Interviewer: The target is an acetyltransferase from Shewanella, possibly just one domain of it: MDISVVESFETTGLASSQDVRDALSSLLIDSVDSGASVGFVTPFSHADAMAYWDGVEADINSGMRKLILACDGDEILGCVQLSTTDKRNGLHRGEVEKLMVRTSARGKGIAKKLMLKLEGLALELDRTLIVLDTRKGDVASTLYINLGYSFAGEIPNFALSSSGEYEATVLFYKEL

The starting design is an 80-residue minibinder: SSPAFRQMIKDLVDIYGDLDEPMRKKMYKLIRLIHSKGDKDKPLVKKAARDFAKELKKYGKENGLDVSDLLRKIKEWIAQ

Backbone model:
Amino acid sequence: MDISVVESFETTGLASSQDVRDALSSLLIDSVDSGASVGFVTPFSHADAMAYWDGVEADINSGMRKLILACDGDEILGCVQLSTTDKRNGLHRGEVEKLMVRTSARGKGIAKKLMLKLEGLALELDRTLIVLDTRKGDVASTLYINLGYSFAGEIPNFALSSSGEYEATVLFYKEL
Amino acid sequence: SSPAFRQMIKDLVDIYGDLDEPMRKKMYKLIRLIHSKGDKDKPLVKKAARDFAKELKKYGKENGLDVSDLLRKIKEWIAQ
Repeated sequence: MDISVVESFETTGLASSQDVRDALSSLLIDSVDSGASVGFVTPFSHADAMAYWDGVEADINSGMRKLILACDGDEILGCVQLSTTDKRNGLHRGEVEKLMVRTSARGKGIAKKLMLKLEGLALELDRTLIVLDTRKGDVASTLYINLGYSFAGEIPNFALSSSGEYEATVLFYKEL
Repeated sequence: SSPAFRQMIKDLVDIYGDLDEPMRKKMYKLIRLIHSKGDKDKPLVKKAARDFAKELKKYGKENGLDVSDLLRKIKEWIAQ
């Protein structure tokens, strides 16, 4: 299993950029369908997933986002994104987005390996403050605490769930 | 920073995920120093790199982590 930074969808080691988008979309749909805190609600179609990854590709090409993959051969087992700003007052900061691991591959330490690769990338980019938020009660909170992230607060009624109820988000940060 | 400093940072972070938290903290202190001082105070940065290399060598021995390639790269970088 390999952990790598995506330089472009053309160079991921999969057969084509279309294969990359298909594999990433399969992963995103698996995550949404399992109820992961990734910012989407059901129903969530393949077309919705493809549109999301088109946007991610544009941000990678502009330099505002980095995508990290965990792969086993041609299979994408998980991913995480580091988003950054070019605003002069935020050049030290990066945000973790869309940490997800395929349901069939969970419990193998993949999420930890993805986060550690992200921290190394953030250090390379001189982004020494990492911030994130996640749904209150999400199992990912334990992972972040174990990786040395600090709880910064809670915002009630932050996001709409698939049940139609608003849910709180919890904020974490880490200084590198 | 210079291409040499950027390459050294890349070589350091390549093993970041293989370290424990105390050793990762030592690494990001060195990387912070490279970013902030770099060419402005090469002796300070080189001393910090030598100190990190000593800690890394001890860590590798104690934890069964092969760090010989990175140690060689650090020594070559210091010699420039």

Where do the two meet?

Designer: Mostly along the target helix that carries L116, E119, G120, L123 and E124. From the binder's first helix, I9 and K10 rest against E124, V13 covers G120, and Y16 spreads across L116, E119, G120 and L123. From its second helix, R24 meets L116, while Y28, I31 and H35 gather around L123. At the margins, binder E21 pairs with target K174, and binder R32 touches target T128. The structures and the effects on binding are all computed estimates, with no experiment behind them.

Interviewer: Call the best design so far the template. What is your estimate for binder change K10R: does it strengthen, weaken or preserve binding?

Designer: It weakens it greatly, by this estimate. K10 lies against target E124, but with arginine there the binder has no reliably predicted placement. Both side chains are positive, so the trouble may lie in fitting arginine's broad guanidinium group, though that is only an inference. The template keeps K10.

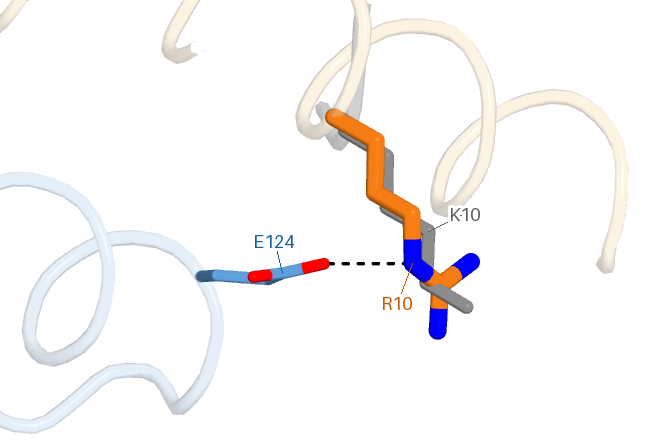
K10R beside target E124, with the old side chain in gray, the new one in orange and the target in blue. Here and below, any dashes link polar atoms that lie close in one sampled model; the discussion ignores those that don't recur across predictions.

Interviewer: Tell me whether H35N improves affinity for the target.

Designer: No, predicted affinity drops sharply. H35, on the second helix, hydrogen-bonds to the backbone of target L123 and leans on D126 in the adjoining loop. With asparagine, it becomes unclear how the binder sits. Asparagine can form hydrogen bonds too, but it is shorter and may not span the gap. The change is dropped.

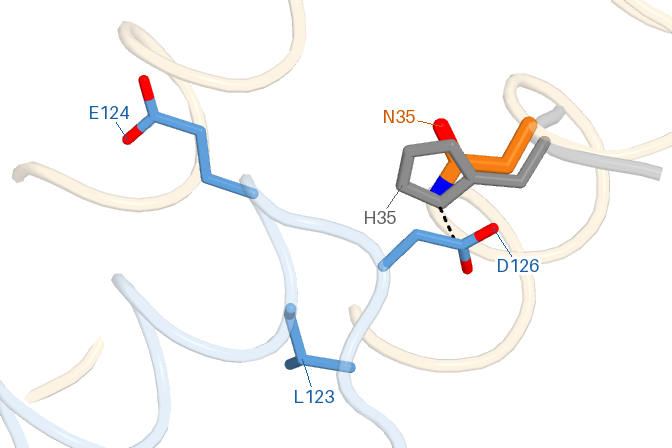
H35N with target L123, E124 and D126.

Interviewer: For Y16K, in which direction does binding move, if any?

Designer: Steeply downward, in the prediction. Y16 lays its ring over target L116, G120 and L123, and both touches and hydrogen-bonds to E119. The lysine candidate yields no trustworthy complex. Glycine leaves a shallow hollow on a helix that suits a flat ring, and a thin, charged chain probably cannot cover that patch, even with a glutamate nearby. Y16 stays.

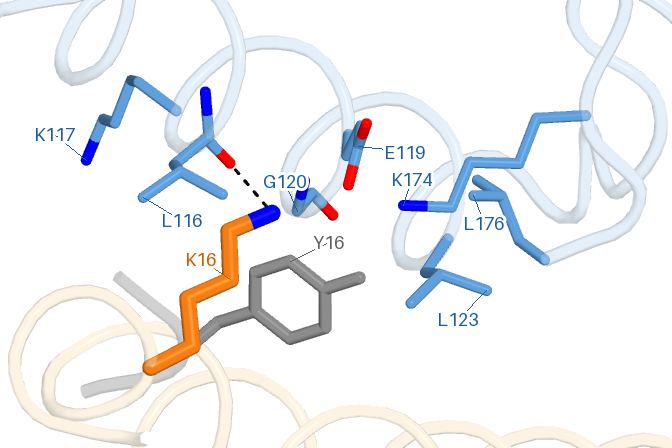
Y16K among target residues including L116, E119, G120 and L123.

Interviewer: Does D51A leave affinity intact?

Designer: Yes, computed affinity is essentially intact. Position 51 is on the binder's third helix, and neither aspartate nor alanine keeps up any contact with the target. Alanine generally favors helices, but no benefit shows here, so the template is unchanged.

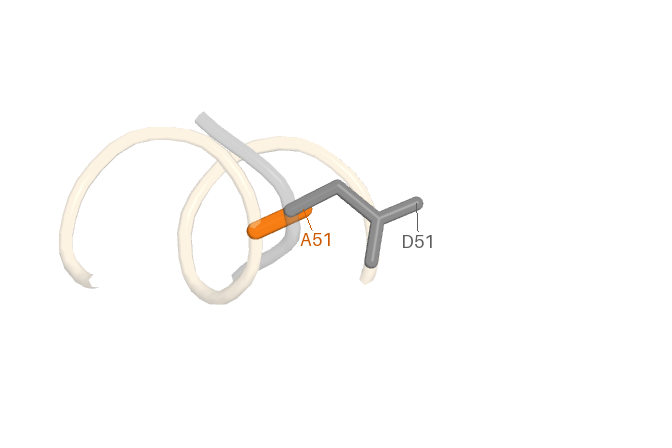
D51A, with no target residue near enough to be drawn.

Interviewer: Does the R50K candidate hold onto the target as well as before?

Designer: Yes, it is predicted to hold about as well. This swaps one positive side chain for another on the third helix, and neither engages the target consistently. With nothing gained, R50 remains.

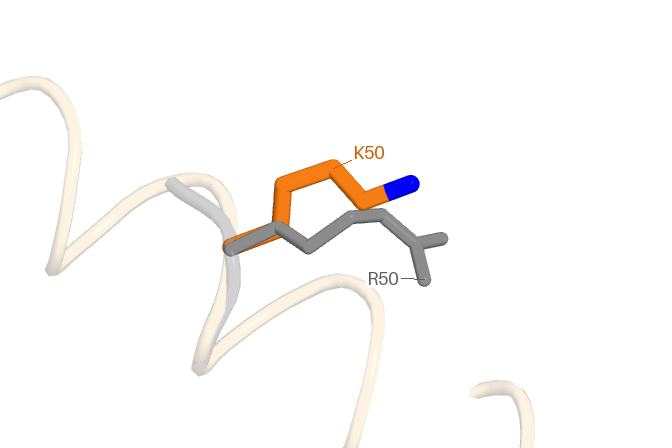
R50K, with no target residue within drawing range.

Interviewer: Would you expect R32V to strengthen, weaken or preserve binding?

Designer: I'd expect it to weaken binding severely. R32 reaches from the second helix to target T128, whereas the valine candidate has no dependable docked arrangement. Valine is short, has no side-chain hydrogen-bonding groups and is less comfortable in a helix. Any of these could contribute. The template retains R32.

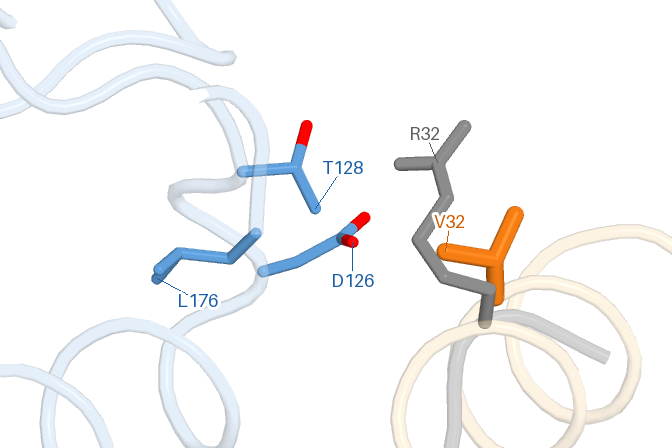
R32V near target D126, T128 and L176.

Interviewer: Does H35R improve the binder's affinity?

Designer: Yes, predicted affinity improves greatly. Arginine keeps histidine's hydrogen bond to the backbone of target L123 and its contact with D126. It adds a hydrogen bond to the backbone of E124 and a salt bridge with D126. The end of a helix exposes carbonyl oxygens, here beside an acidic loop residue, so a long, positive hydrogen-bond donor plausibly fits where the short, neutral asparagine does not.

Elsewhere, binder V13 gains contact with target L123, while binder I9 eases away from E124 and binder R32 leaves T128. H35R is carried forward in the new template.

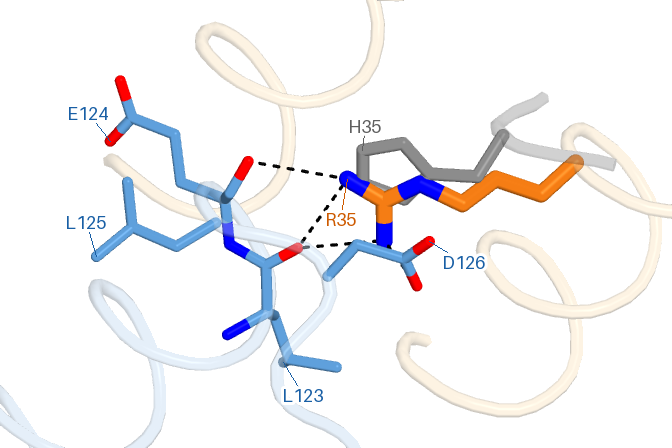
H35R with target L123, E124, L125 and D126.

Interviewer: Which way, if either, does E21M shift binding?

Designer: Neither way to any clear degree, as modelled. E21, on the second helix, forms a salt bridge with target K174. Methionine gives that up and settles against target L147. The new nonpolar contact may offset the lost charge pair, or neither may matter much. The template keeps E21.

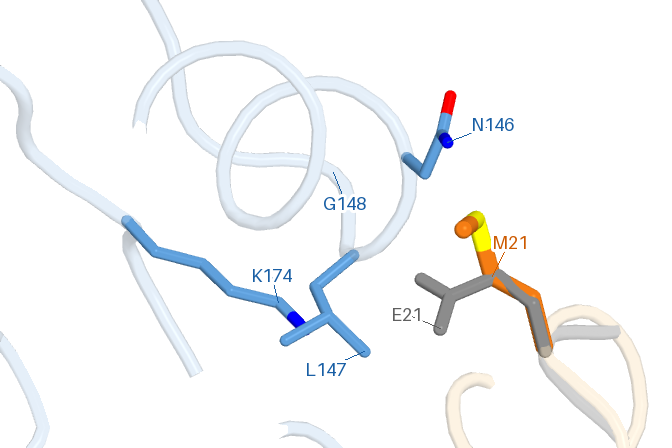
E21M near target N146, L147, G148 and K174.

Interviewer: Is affinity intact after D51E?

Designer: Yes, it is predicted to be about the same. Glutamate keeps the charge and adds a little length, yet makes no lasting contact with the target, just like aspartate. Together with D51A, this suggests that position 51 has little say in binding. The change is not adopted.

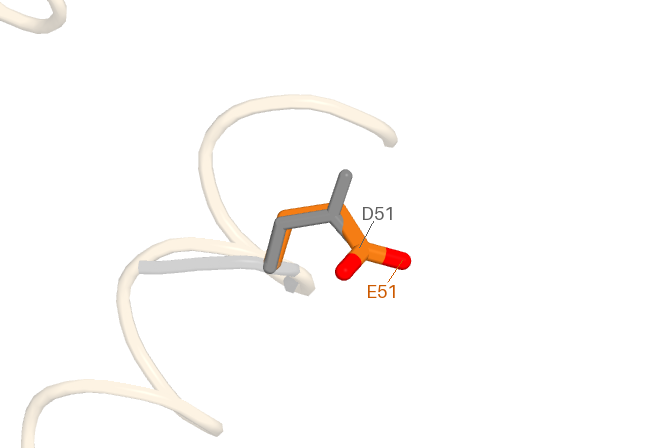
D51E, with no target residue close enough to appear.

Interviewer: With R32Y, does the binder still hold on as well?

Designer: No, it is predicted to hold on far less well. In the current template, R32 hydrogen-bonds to the backbone of target L176, and tyrosine finds no stable partner on the target. Since both a small nonpolar residue and a large aromatic one fare badly, I infer that this position needs arginine's flexible reach and positive, hydrogen-bonding tip. R32 stays.

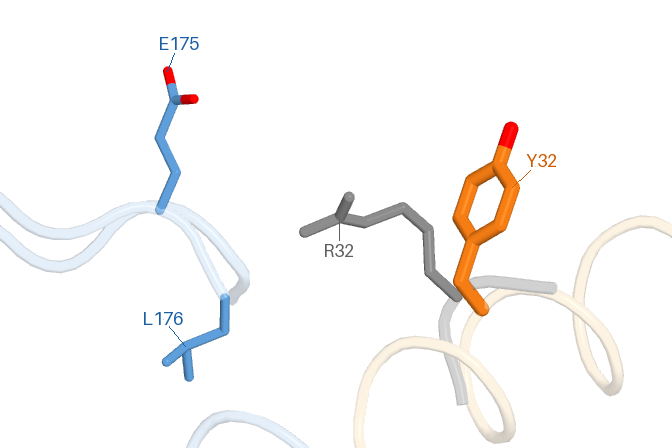
R32Y beside target E175 and L176.

Interviewer: What is your estimate for Y28R: stronger, weaker or unchanged binding?

Designer: Stronger, by this estimate. Y28, on the second helix, lies against target L123 and L176. Arginine keeps those contacts, as its hydrocarbon stem allows, but also brings a positive charge close to target K174, which would ordinarily be unfavorable. The contacts do not explain the gain, though they do suggest that a ring is unnecessary here. The template now carries Y28R+H35R.

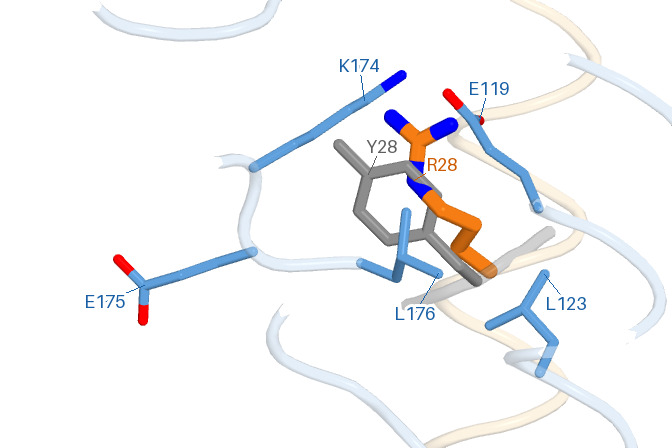
Y28R among target E119, L123, K174, E175 and L176.

Interviewer: Can you say whether G17Q improves affinity?

Designer: It doesn't: computed affinity drops. G17, on the first helix, only grazes target L116, and glutamine makes fuller contact with it. More contact need not help. Perhaps the larger side chain crowds the spot, or its polar amide is a poor neighbor for leucine. Glycine is retained.

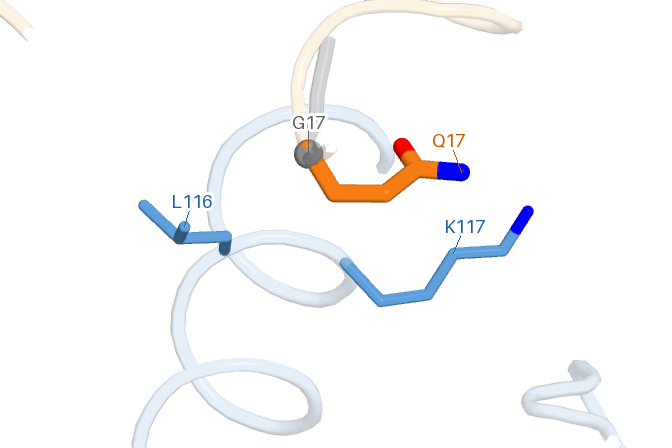
G17Q next to target L116 and K117.

Interviewer: For I31A, what is the direction of any effect on binding?

Designer: Downward: modelled binding deteriorates. I31, on the second helix, nestles against target L123, which alanine scarcely reaches. Binder R35 also loses its hydrogen bond to the backbone of target E124, and binder R24 ends up near the similarly charged target K112. Isoleucine's bulk seems both to cover the leucine and to help position the helix, so the template keeps it.

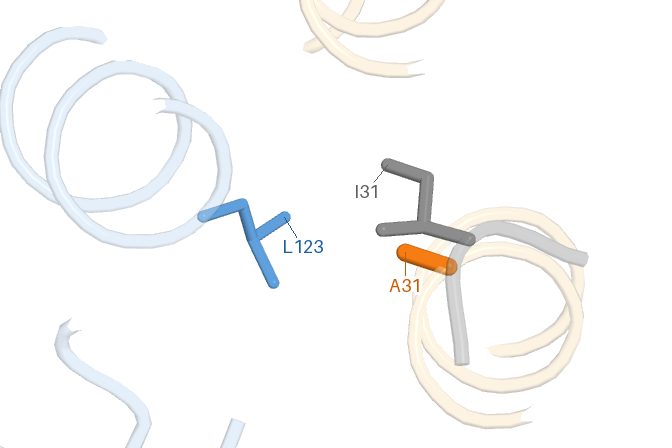
I31A with target L123.

Interviewer: Does K10S leave the binder's affinity intact?

Designer: Yes, expected affinity is about level. Serine replaces lysine's packing against target E124 with a hydrogen bond to it, and binder V13 now touches E124 as well. Position 10 therefore appears not to need a positive charge or a long chain. That fits the idea that arginine's shape is the problem in K10R, although that candidate comes from a different template. K10 stays.

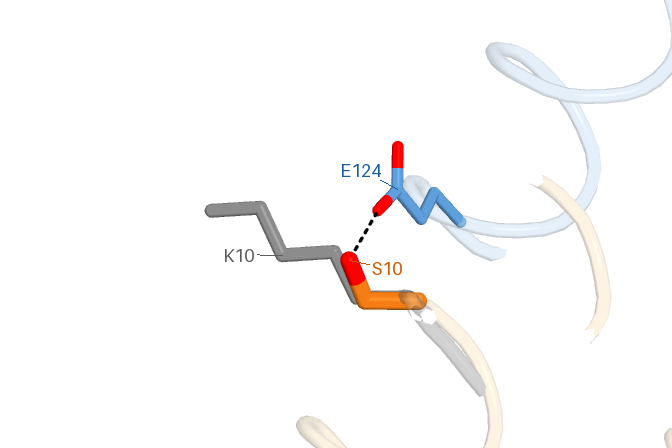
K10S beside target E124.

Interviewer: Does the I9D candidate keep as good a hold on the target?

Designer: No, its predicted hold is much weaker. I9, on the first helix, only brushes target L123 and E124, and aspartate makes no persistent contact. Binder V13 gains contact with E124, but binder I31 comes off L123 and binder R35 loses its hydrogen bond to the E124 backbone. A negative charge near a leucine and a glutamate may be unwelcome, or isoleucine may help hold the binder's helices in place. The change is rejected.

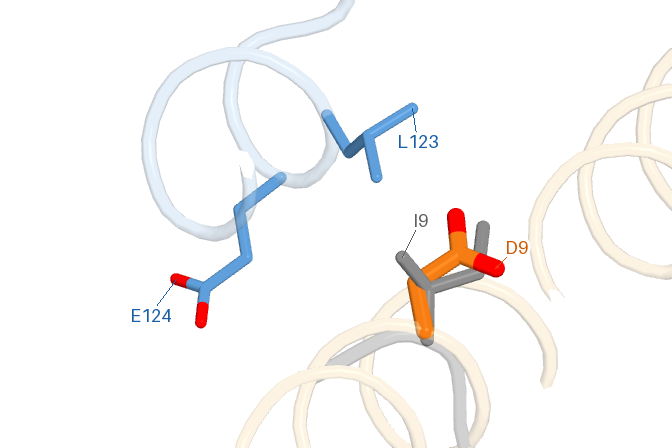
I9D near target L123 and E124.

Interviewer: Which design comes out best overall?

Designer: Y28R+H35R, which is predicted to bind far better than the starting design and has a confidently modelled interface. Its sequence is: SSPAFRQMIKDLVDIYGDLDEPMRKKMRKLIRLIRSKGDKDKPLVKKAARDFAKELKKYGKENGLDVSDLLRKIKEWIAQ

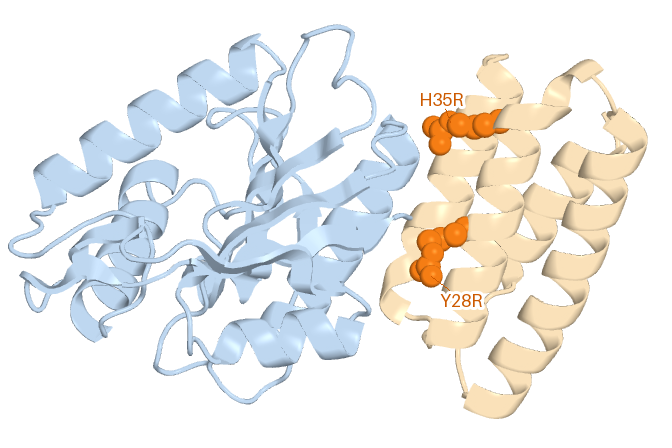
The whole final complex, with the target in pale blue, the binder in pale orange and the side chains changed by Y28R+H35R as orange spheres.

Interviewer: So what does this target want from a binder?

Designer: The predictions favor nonpolar cover over target L116, G120 and L123, bordered by long, positive side chains. In the center, that means an aromatic ring at binder position 16 and a bulky hydrophobic residue at 31. Binder V13 and R24 add contacts, though no candidate varies them. At the border, the predictions favor arginine at 35 for the target's helix end and D126, at 32 for the L176 backbone, and at 28 against L123 and L176.

They also favor keeping binder I9 hydrophobic and G17 small, however lightly these touch the target. Position 10 accepts lysine or serine, 21 accepts glutamate or methionine, and 50 and 51 tolerate the changes considered. The things to avoid, by these estimates, are shortening 31 or 35, putting valine or tyrosine at 32, and placing aspartate at 9, arginine at 10, lysine at 16 or glutamine at 17.